# Side chains at the interface of a minibinder and an ester cyclase

The target was a bacterial ester cyclase.

Target sequence: MSVEEASKAVVRNYVEAFNRGDLAALKALLAEDAEIQGVLGQGLFDRIEPVWRQLIEGYGMQLSIQELIAEGNVVAARYLETGTFRKPAFGQQPTGRSYELVAIEWFEIENGKIKRRWGVRDSASQARQLGLLTS

Starting binder sequence: LVDTEKFFADDSNSTAIRGMIYLFQLGQSANNAKTEEEVEEYMDALYYFMDKFDEFMERRRKQ

This is the structural model for those sequences.
Amino acid sequence: MSVEEASKAVVRNYVEAFNRGDLAALKALLAEDAEIQGVLGQGLFDRIEPVWRQLIEGYGMQLSIQELIAEGNVVAARYLETGTFRKPAFGQQPTGRSYELVAIEWFEIENGKIKRRWGVRDSASQARQLGLLTS
Amino acid sequence: LVDTEKFFADDSNSTAIRGMIYLFQLGQSANNAKTEEEVEEYMDALYYFMDKFDEFMERRRKQ
């Protein structure tokens, strides 16, 4: 298995763990000192876990891989991200509305684990689709 | 916006990675934008580049 194939497999496992809401599996895919950066927060797993938990439990977030490309130990992923706001999250009560957006993540894989991850997503569109309070 | 014809001139995996990096950078710019007009501008550029990137990936699959 090439380095690229192995690196992509780690990211596929990350997506699968996200889609089943398995935060323990997500933690197991990260190096202990993994740096996670995203729109809603950055830091080590303990700082990011509440953000991911709210996306999973509050929004029911699902990721569908549209492109997955690797060079060496670096992986770029583009997703269609969907969800429905059914449980309280991010200080707001659920609206029952759904969303669909493009999300892009960039990973560095080391020793079969995610060492660094950066993410961007169309947050403004998400807020409008979900009916979130923006003022 | 970059010249997409020149950007995708070769079919290498390196070009595919550079394309994903550029999409990421456009998304990052949209996330950091200060006005809704700027957000829309970056997202429009992102979707345009993504269409060209998809054409490139389809061309690669035929090879």
């Amino acid at each position: 298995m090439s380095v690229e194939e192995a690196s992509k497999a780690v990211v596929r496992n990350y997506v699968e763990a996200f889609n089943r809401g398995d935060l323990a599996a997500l933690k197991a895919l990260l190096a202990e000192d993994a740096e996670i950066q995203g729109v809603l927060g950055q830091g080590l797993f303990d700082r990011i876990e509440p953000v991911w938990r709210q996306l999973i439990e509050g929004y029911g977030m699902q990721l569908s891989i549209q492109e997955l490309i690797a060079e060496g130990n670096v992986v770029a992923a583009r997703y269609l991200e969907t969800g429905t706001f059914r449980k309280p999250a991010f200080g707001q009560q659920p609206t029952g509305r759904s969303y669909e957006l493009v999300a892009i993540e960039w990973f560095e894989i080391e020793n079969g684990k995610i060492k660094r991850r950066w993410g961007v997503r169309d947050s403004a569109s998400q807020a409008r689709q979900l009916g979130l309070l923006t003022s | 916006l970059v010249d997409t014809e020149k950007f995708f001139a070769d079919d290498s995996n390196s070009t595919a990675i550079r394309g994903m990096i550029y999409l990421f950078q456009l998304g990052q710019s949209a996330n950091n934008a200060k006005t809704e007009e700027e957000v829309e501008e970056y997202m429009d550029a992102l979707y345009y580049f993504m269409d060209k990137f998809d054409e490139f990936m389809e061309r690669r699959r035929k090879q």

The structures and binding effects described here are model predictions, so experiments might show something different.

## Helices 2 and 3 against the target's strands

The binder mutations Ile17 to Leu and Val39 to Tyr, compared with the starting design, were predicted to enhance affinity greatly. In helix 2, Ile17 had rested against the target's Ile69, Ala70 and Glu71, whereas Leu17 kept only Ile69. In helix 3, Val39 had scarcely reached the target's Ala124, but the longer Tyr39 lay against Ala124 and Asp122 and formed a hydrogen bond to the latter. That added reach offered a plausible explanation, although the two mutations were not tested separately. Both were carried forward in the running best.

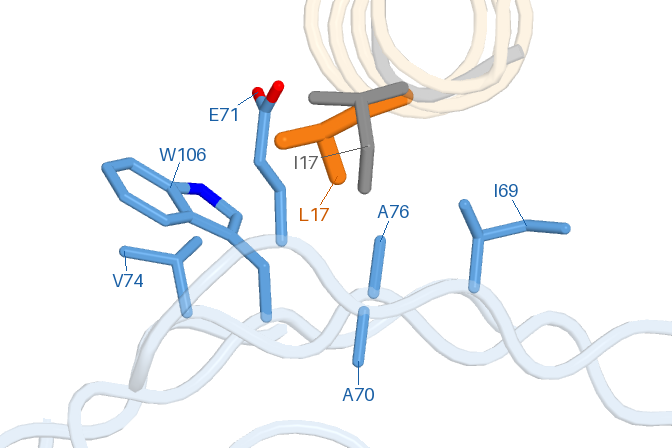
Ile17 to Leu, with the old side chain in gray, the new one in orange and target residues, including Ile69, Ala70 and Glu71, in blue. The close-ups each come from a single predicted structure, whose polar contacts are dashed; the description keeps to bonds found in a majority of the models.

The Ser14 to Gln mutant was expected to leave the binder less able to bind the target. Ser14, in helix 2, had only brushed the target's Glu71, and glutamine made fuller contact with it. The contacts did not explain the loss, but they showed that touching more of the target need not help. Serine was retained.

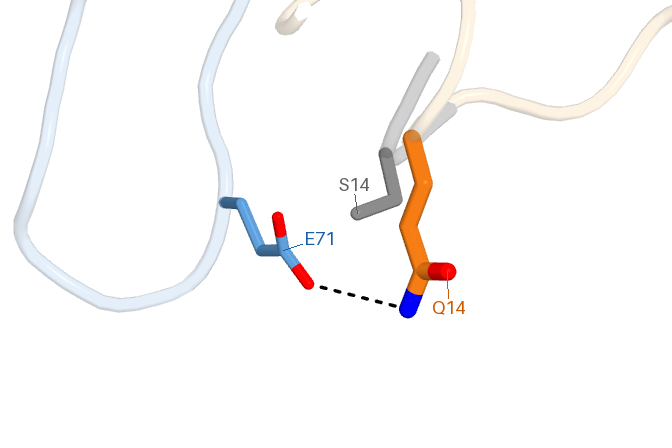
Ser14 to Gln beside the target's Glu71.

Met20 to Val had a large impairment as its predicted effect on binding. From helix 2, Met20 had spread across the target's Glu67, Ile69, Ala76, Ala77 and Arg78, while valine reached only Ala76. Methionine is long and flexible enough to fit along both nonpolar residues and the carbon stems of charged ones. The short, branched valine probably left much of that surface uncovered, and the mutation was dropped.

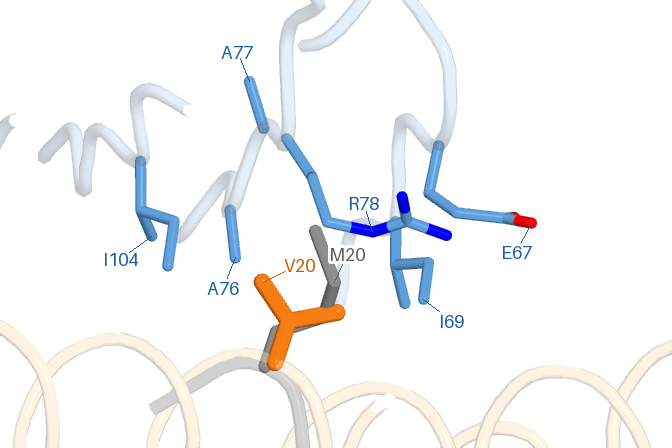
Met20 to Val among the target's Glu67, Ile69, Ala76, Ala77 and Arg78.

When it came to Ile21 to Val with Arg61 to Tyr, predicted binding became far worse. Ile21 in helix 2 had leaned on the target's Trp106, and Arg61 in helix 3 had made marginal contact with the target's Glu67. The mutant could not be placed reliably on the target, so its new contacts were unknown. Either the smaller nonpolar side chain or the loss of a positive charge near glutamate might have contributed. Neither mutation was kept.

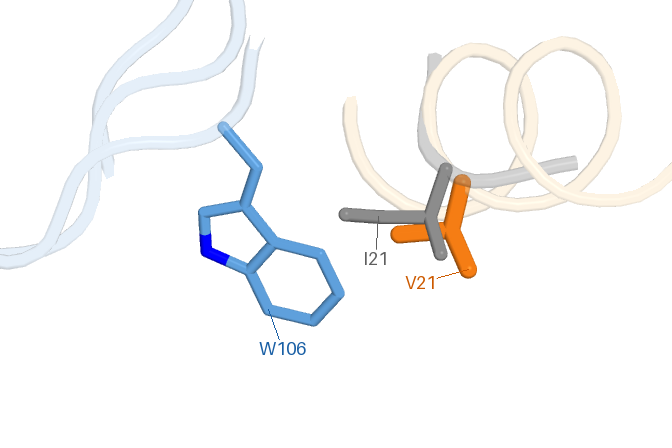
Ile21 to Val next to the target's Trp106.

Modelled binding under Asn13 to Gln and Ser14 to Glu, both in helix 2, was impaired. Asn13 had formed a hydrogen bond to the backbone of the target's Ala70, whereas Gln13, one carbon longer, merely grazed Ile69 and Ala70. Glu14 found no lasting contact, perhaps because the target's Glu71 carried the same charge. Elsewhere, the binder's Leu17 gained contact with Glu71, but its Met20 and Phe53 lost the target's Glu67, and its Asn31 lost a hydrogen bond to the target's backbone at Arg121. The running best was unchanged.

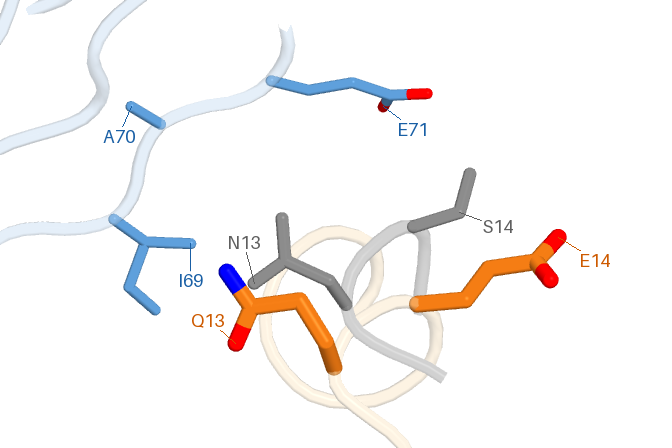
Asn13 to Gln and Ser14 to Glu alongside the target's Ile69, Ala70 and Glu71.

Leu17 to Pro with Met57 to Leu, compared with the running best, was predicted to reduce affinity sharply. Leu17 had contacted the target's Ile69, and Met57 in helix 3 had lain against the target's Glu67. No dependable arrangement of the mutant complex emerged. Proline lacks the amide hydrogen needed for helical hydrogen bonding, so distortion of helix 2 was a reasonable suspicion, though Leu57 could have shared the blame. Both mutations were discarded.

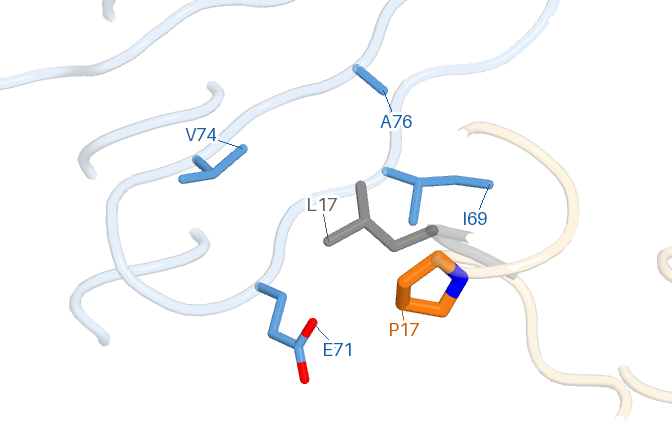
Leu17 to Pro near the target's Ile69, Glu71, Val74 and Ala76.

## The target's Asp122 loop and Glu71 strand

The Tyr39 to Phe mutant was expected to be far less able to bind the target. Tyr39 had contacted the target's Asp122 and Ala124 and formed a hydrogen bond to Asp122; with Phe39, the binder's position became uncertain. Phenylalanine is tyrosine without its hydroxyl, so this single mutation isolated that group. The result suggested that an aromatic ring alone was insufficient and that the bond to the aspartate helped to locate the binder. Tyr39 stayed.

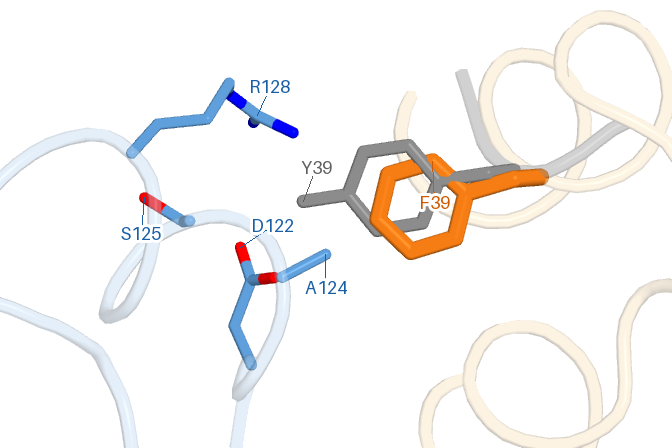
Tyr39 to Phe with the target's Asp122, Ala124, Ser125 and Arg128.

For Asn13 to Glu with Met57 to Leu, the prediction was a large impairment of binding. Glu13 gave up the hydrogen bond to the backbone of the target's Ala70 and made no consistent contact in its place. Unlike an amide, a charged carboxylate cannot donate a hydrogen bond, which may have mattered here. Leu57 still touched the target's Glu67, as methionine had. The binder's Leu17 gained the target's Glu71, while its Asn31 and Phe53 lost their links to the target's Arg121 and Glu67, respectively. The pair was set aside.

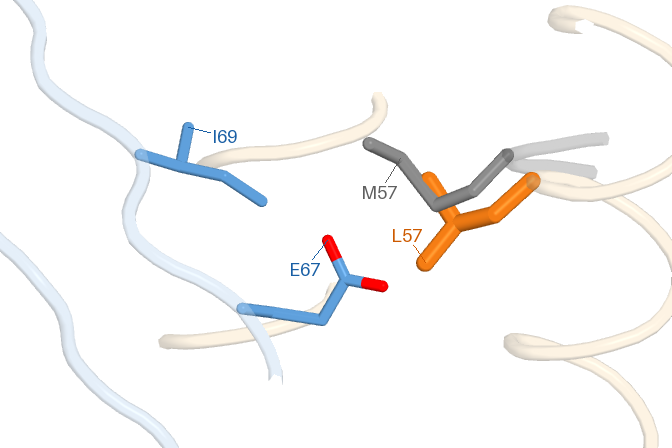
Met57 to Leu beside the target's Glu67 and Ile69.

In the case of Ser14 to Ala, computed binding got worse. Alanine skimmed the target's Glu71 much as serine had, and farther along helix 2 the binder's Ile21 lost contact with the target's Trp106. Removing the hydroxyl may have cost a weak polar interaction, but the local contacts gave no clear explanation. The running best kept serine.

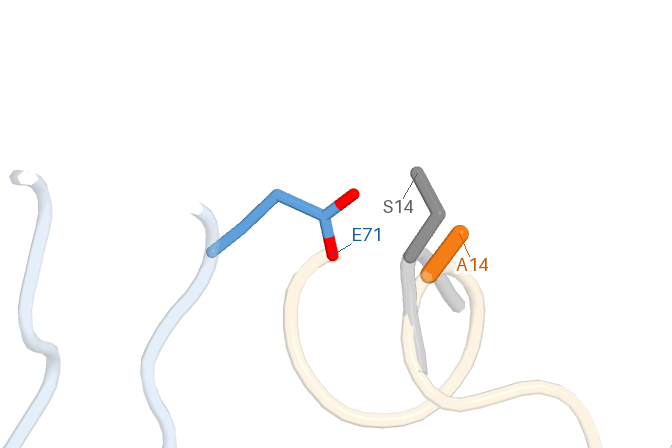
Ser14 to Ala beside the target's Glu71.

Predicted binding under Ser14 to His was improved. Where serine had made only glancing contact with the target's Glu71, histidine lay against it and formed a hydrogen bond. The binder's Leu17 also gained the target's Glu71 and Val74, although its Phe53 lost the target's Glu67. An imidazole ring can donate a hydrogen bond to a carboxylate, and since glutamine had reached Glu71 without such a bond or any benefit, a well-placed donor seemed more useful than size alone. His14 joined the running best.

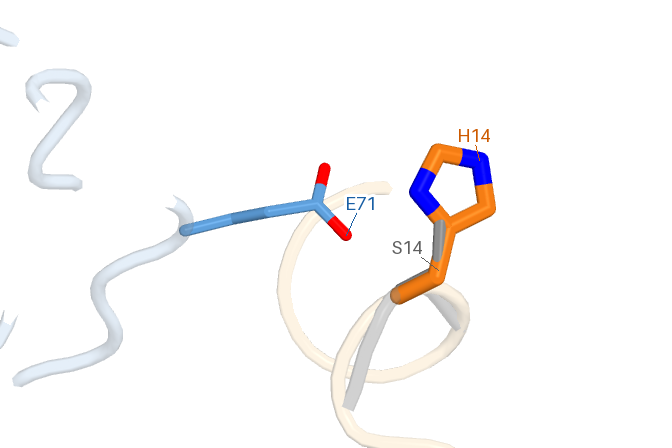
Ser14 to His beside the target's Glu71.

## The surface around the target's Arg78, Val102 and Val120

Leu23 to Phe with Tyr47 to Trp, compared with the running best, was predicted to reduce affinity. In helix 2, Phe23 pressed against the target's Arg78 and Ile104, which leucine had hardly reached. In helix 3, Trp47 preserved tyrosine's contact with the target's Val102, but the binder's Met50 lost its own contact with that valine. The larger rings may have crowded their neighbours, although neither could be singled out. Leu23 and Tyr47 remained.

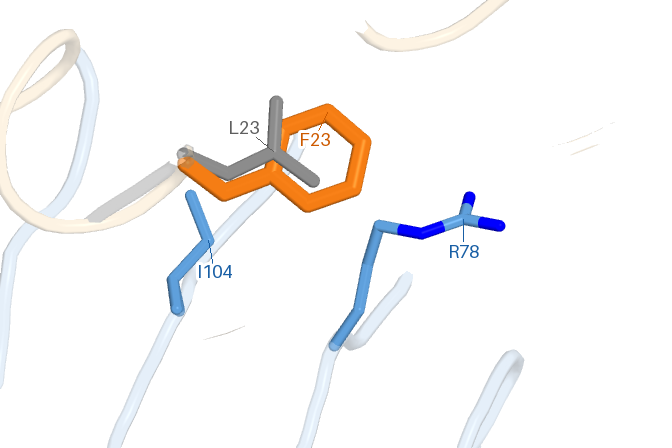
Leu23 to Phe near the target's Arg78 and Ile104.

The mutant combining Tyr39 to Trp and Arg61 to Asn was expected to be much less able to bind. In the running best, Tyr39 had formed its hydrogen bond to the target's Asp122 and touched Ala124, while Arg61 had made a salt bridge with the target's Glu67. No trustworthy placement was obtained for the mutant. Tryptophan holds its donor in a different position from tyrosine's, and neutral asparagine cannot form a salt bridge, so either site might have suffered. Neither mutation went forward.

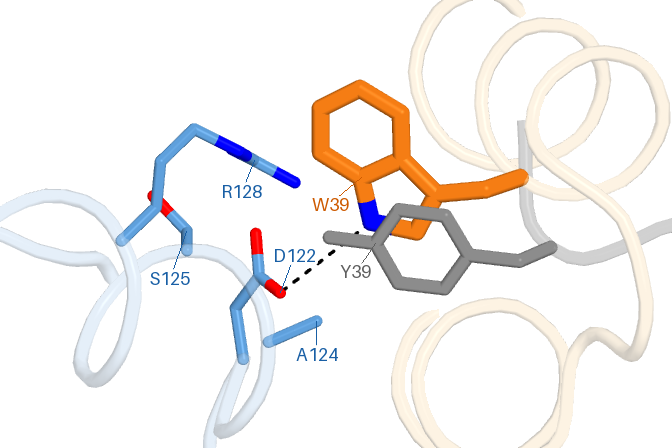
Tyr39 to Trp with the target's Asp122, Ala124, Ser125 and Arg128.

Phe24 to Glu with Gln28 to Asn, both in helix 2, brought a large predicted impairment. Phe24 had covered a nonpolar patch formed by the target's Ile104, Trp106, Trp118, Gly119 and Val120. Glu24 formed a hydrogen bond to Trp106 but otherwise rested only on Val120, which Asn28 also contacted more fully than glutamine had. The binder's Leu23 gained the target's Ile104, and its His14 fitted less closely against the target's Glu71. The new contacts probably could not repay the cost of replacing an aromatic ring with a charge on this hydrophobic surface. The pair was dropped.

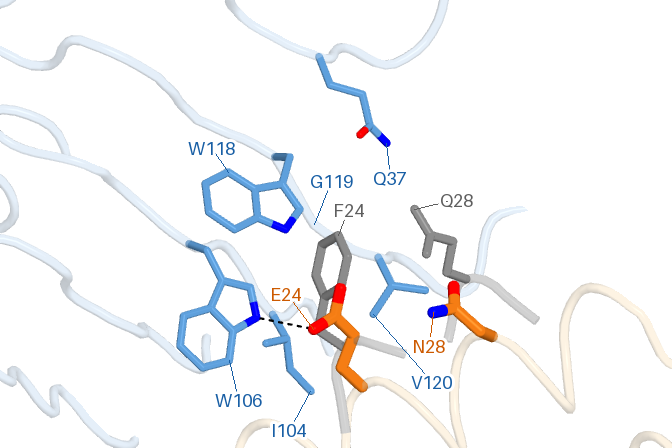
Phe24 to Glu and Gln28 to Asn with the target's Ile104, Trp106, Trp118, Gly119 and Val120.

As for Met50 to Ser, modelled binding got worse. From helix 3, Met50 had spanned the target's Arg78 and Val102. Serine replaced that packing with a hydrogen bond to Arg78. The binder's Phe53 also gained contact with that arginine, and its Asp54 was no longer close to the like charge of the target's Glu67. These seemingly favorable changes apparently did not make up for the missing nonpolar bulk, and Met50 was retained.

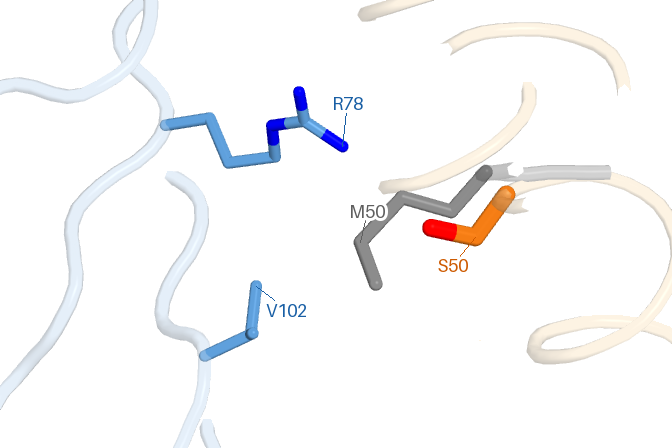
Met50 to Ser near the target's Arg78 and Val102.

Computed binding under Ala16 to Arg and Tyr47 to Phe was severely impaired. Ala16 in helix 2 had sat against the target's Ile69, and Tyr47 against the target's Val102. The mutant complex was too uncertain to assign contacts. A long, charged arginine may have fitted poorly where a methyl group had met a nonpolar residue, but an effect of the lost tyrosine hydroxyl could not be excluded. The running best stood.

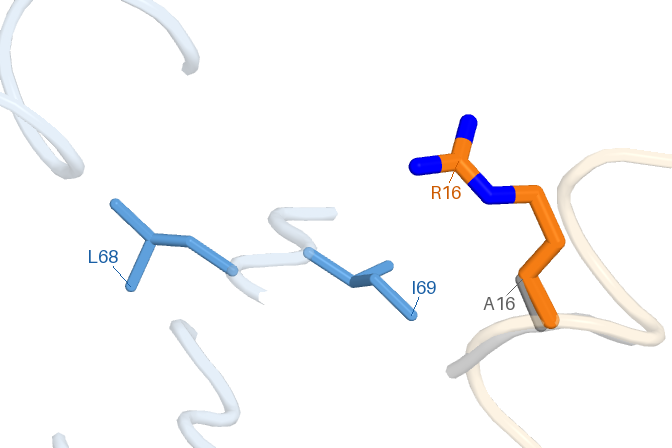
Ala16 to Arg beside the target's Leu68 and Ile69.

Ala16 to Leu with Met50 to Asp, compared with the running best, was predicted to reduce affinity greatly. The original residues had contacted the target at Ile69 and at Arg78 and Val102, respectively, whereas the mutant had no well-defined position. Leucine may have been too bulky for the alanine site. Aspartate might in principle pair with Arg78, but like serine it lacks methionine's nonpolar length. Neither mutation was adopted.

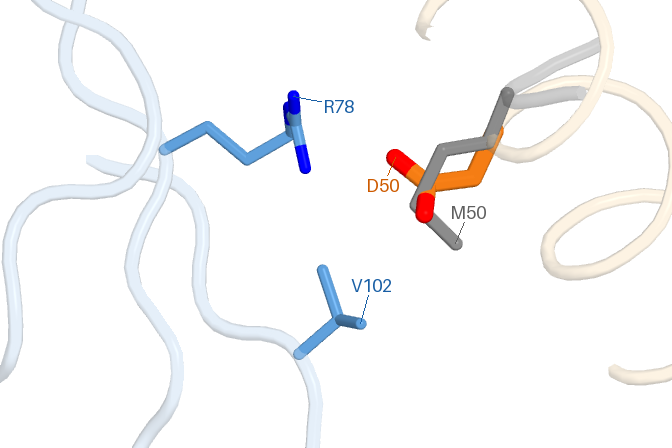
Met50 to Asp near the target's Arg78 and Val102.

The mutant combining Ile21 to Ala and Gly27 to Leu, both in helix 2, was expected to be better able to bind the target. Ala21 kept isoleucine's contact with the target's Trp106, which the binder's Leu17 and Met20 now reached as well. Gly27 had scarcely met the target's Val120, whereas Leu27 lay across Val102, Val120, Arg121 and Asp122. In exchange, the binder's His14 lost its close packing with the target's Glu71, though not the hydrogen bond, and Leu17 lost the target's Val74. Leucine plausibly filled vacant space, and alanine may have let the helix settle closer, but their contributions were not separated. Both entered the running best.

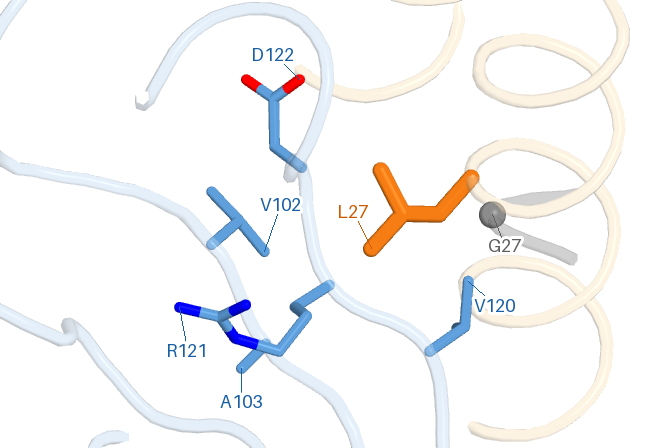
Gly27 to Leu among the target's Val102, Ala103, Val120, Arg121 and Asp122.

## The interface as a whole

The best design overall carried Ser14 to His, Ile17 to Leu, Ile21 to Ala, Gly27 to Leu and Val39 to Tyr. It was predicted to bind far better than the starting design, and its interface was modelled with confidence.

Final binder sequence: LVDTEKFFADDSNHTALRGMAYLFQLLQSANNAKTEEEYEEYMDALYYFMDKFDEFMERRRKQ

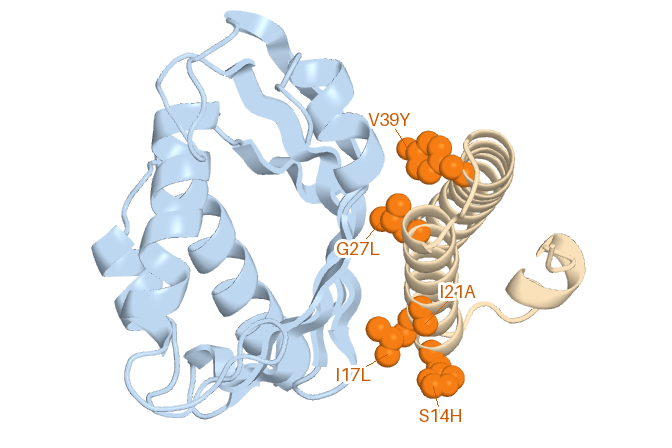
The whole final complex, with the target in pale blue, the binder in pale orange and the side chains that differ from the start as orange spheres.

The predictions favored a nonpolar face on binder helix 2, laid across the target's strands. Its broadest contacts came from a long, flexible Met20 and an aromatic Phe24, with Leu17 and Leu27 extending the surface and small alanines at positions 16 and 21. The evidence for all of these except Met20 came from paired mutations. On helix 3, the predictions preferred a long nonpolar side chain at position 50, against the target's Arg78.

Around that core, they favored precisely placed hydrogen bonds: the Tyr39 hydroxyl to the target's Asp122 and the His14 ring to its Glu71, each supported by a single mutation. The binder's Asn13 and Asn31 added bonds to the target's backbone at Ala70 and Arg121.

The predictions disfavored shortening Met20 or Met50 and removing the Tyr39 hydroxyl. With less certainty about the individual mutation responsible, they also disfavored a negative charge at binder position 24, bulk at 16, proline within helix 2, larger rings at 23 and 47 together, and replacement of Asn13 or Arg61. Where a mutant traded nonpolar packing for a new hydrogen bond at position 24 or 50, predicted binding fell.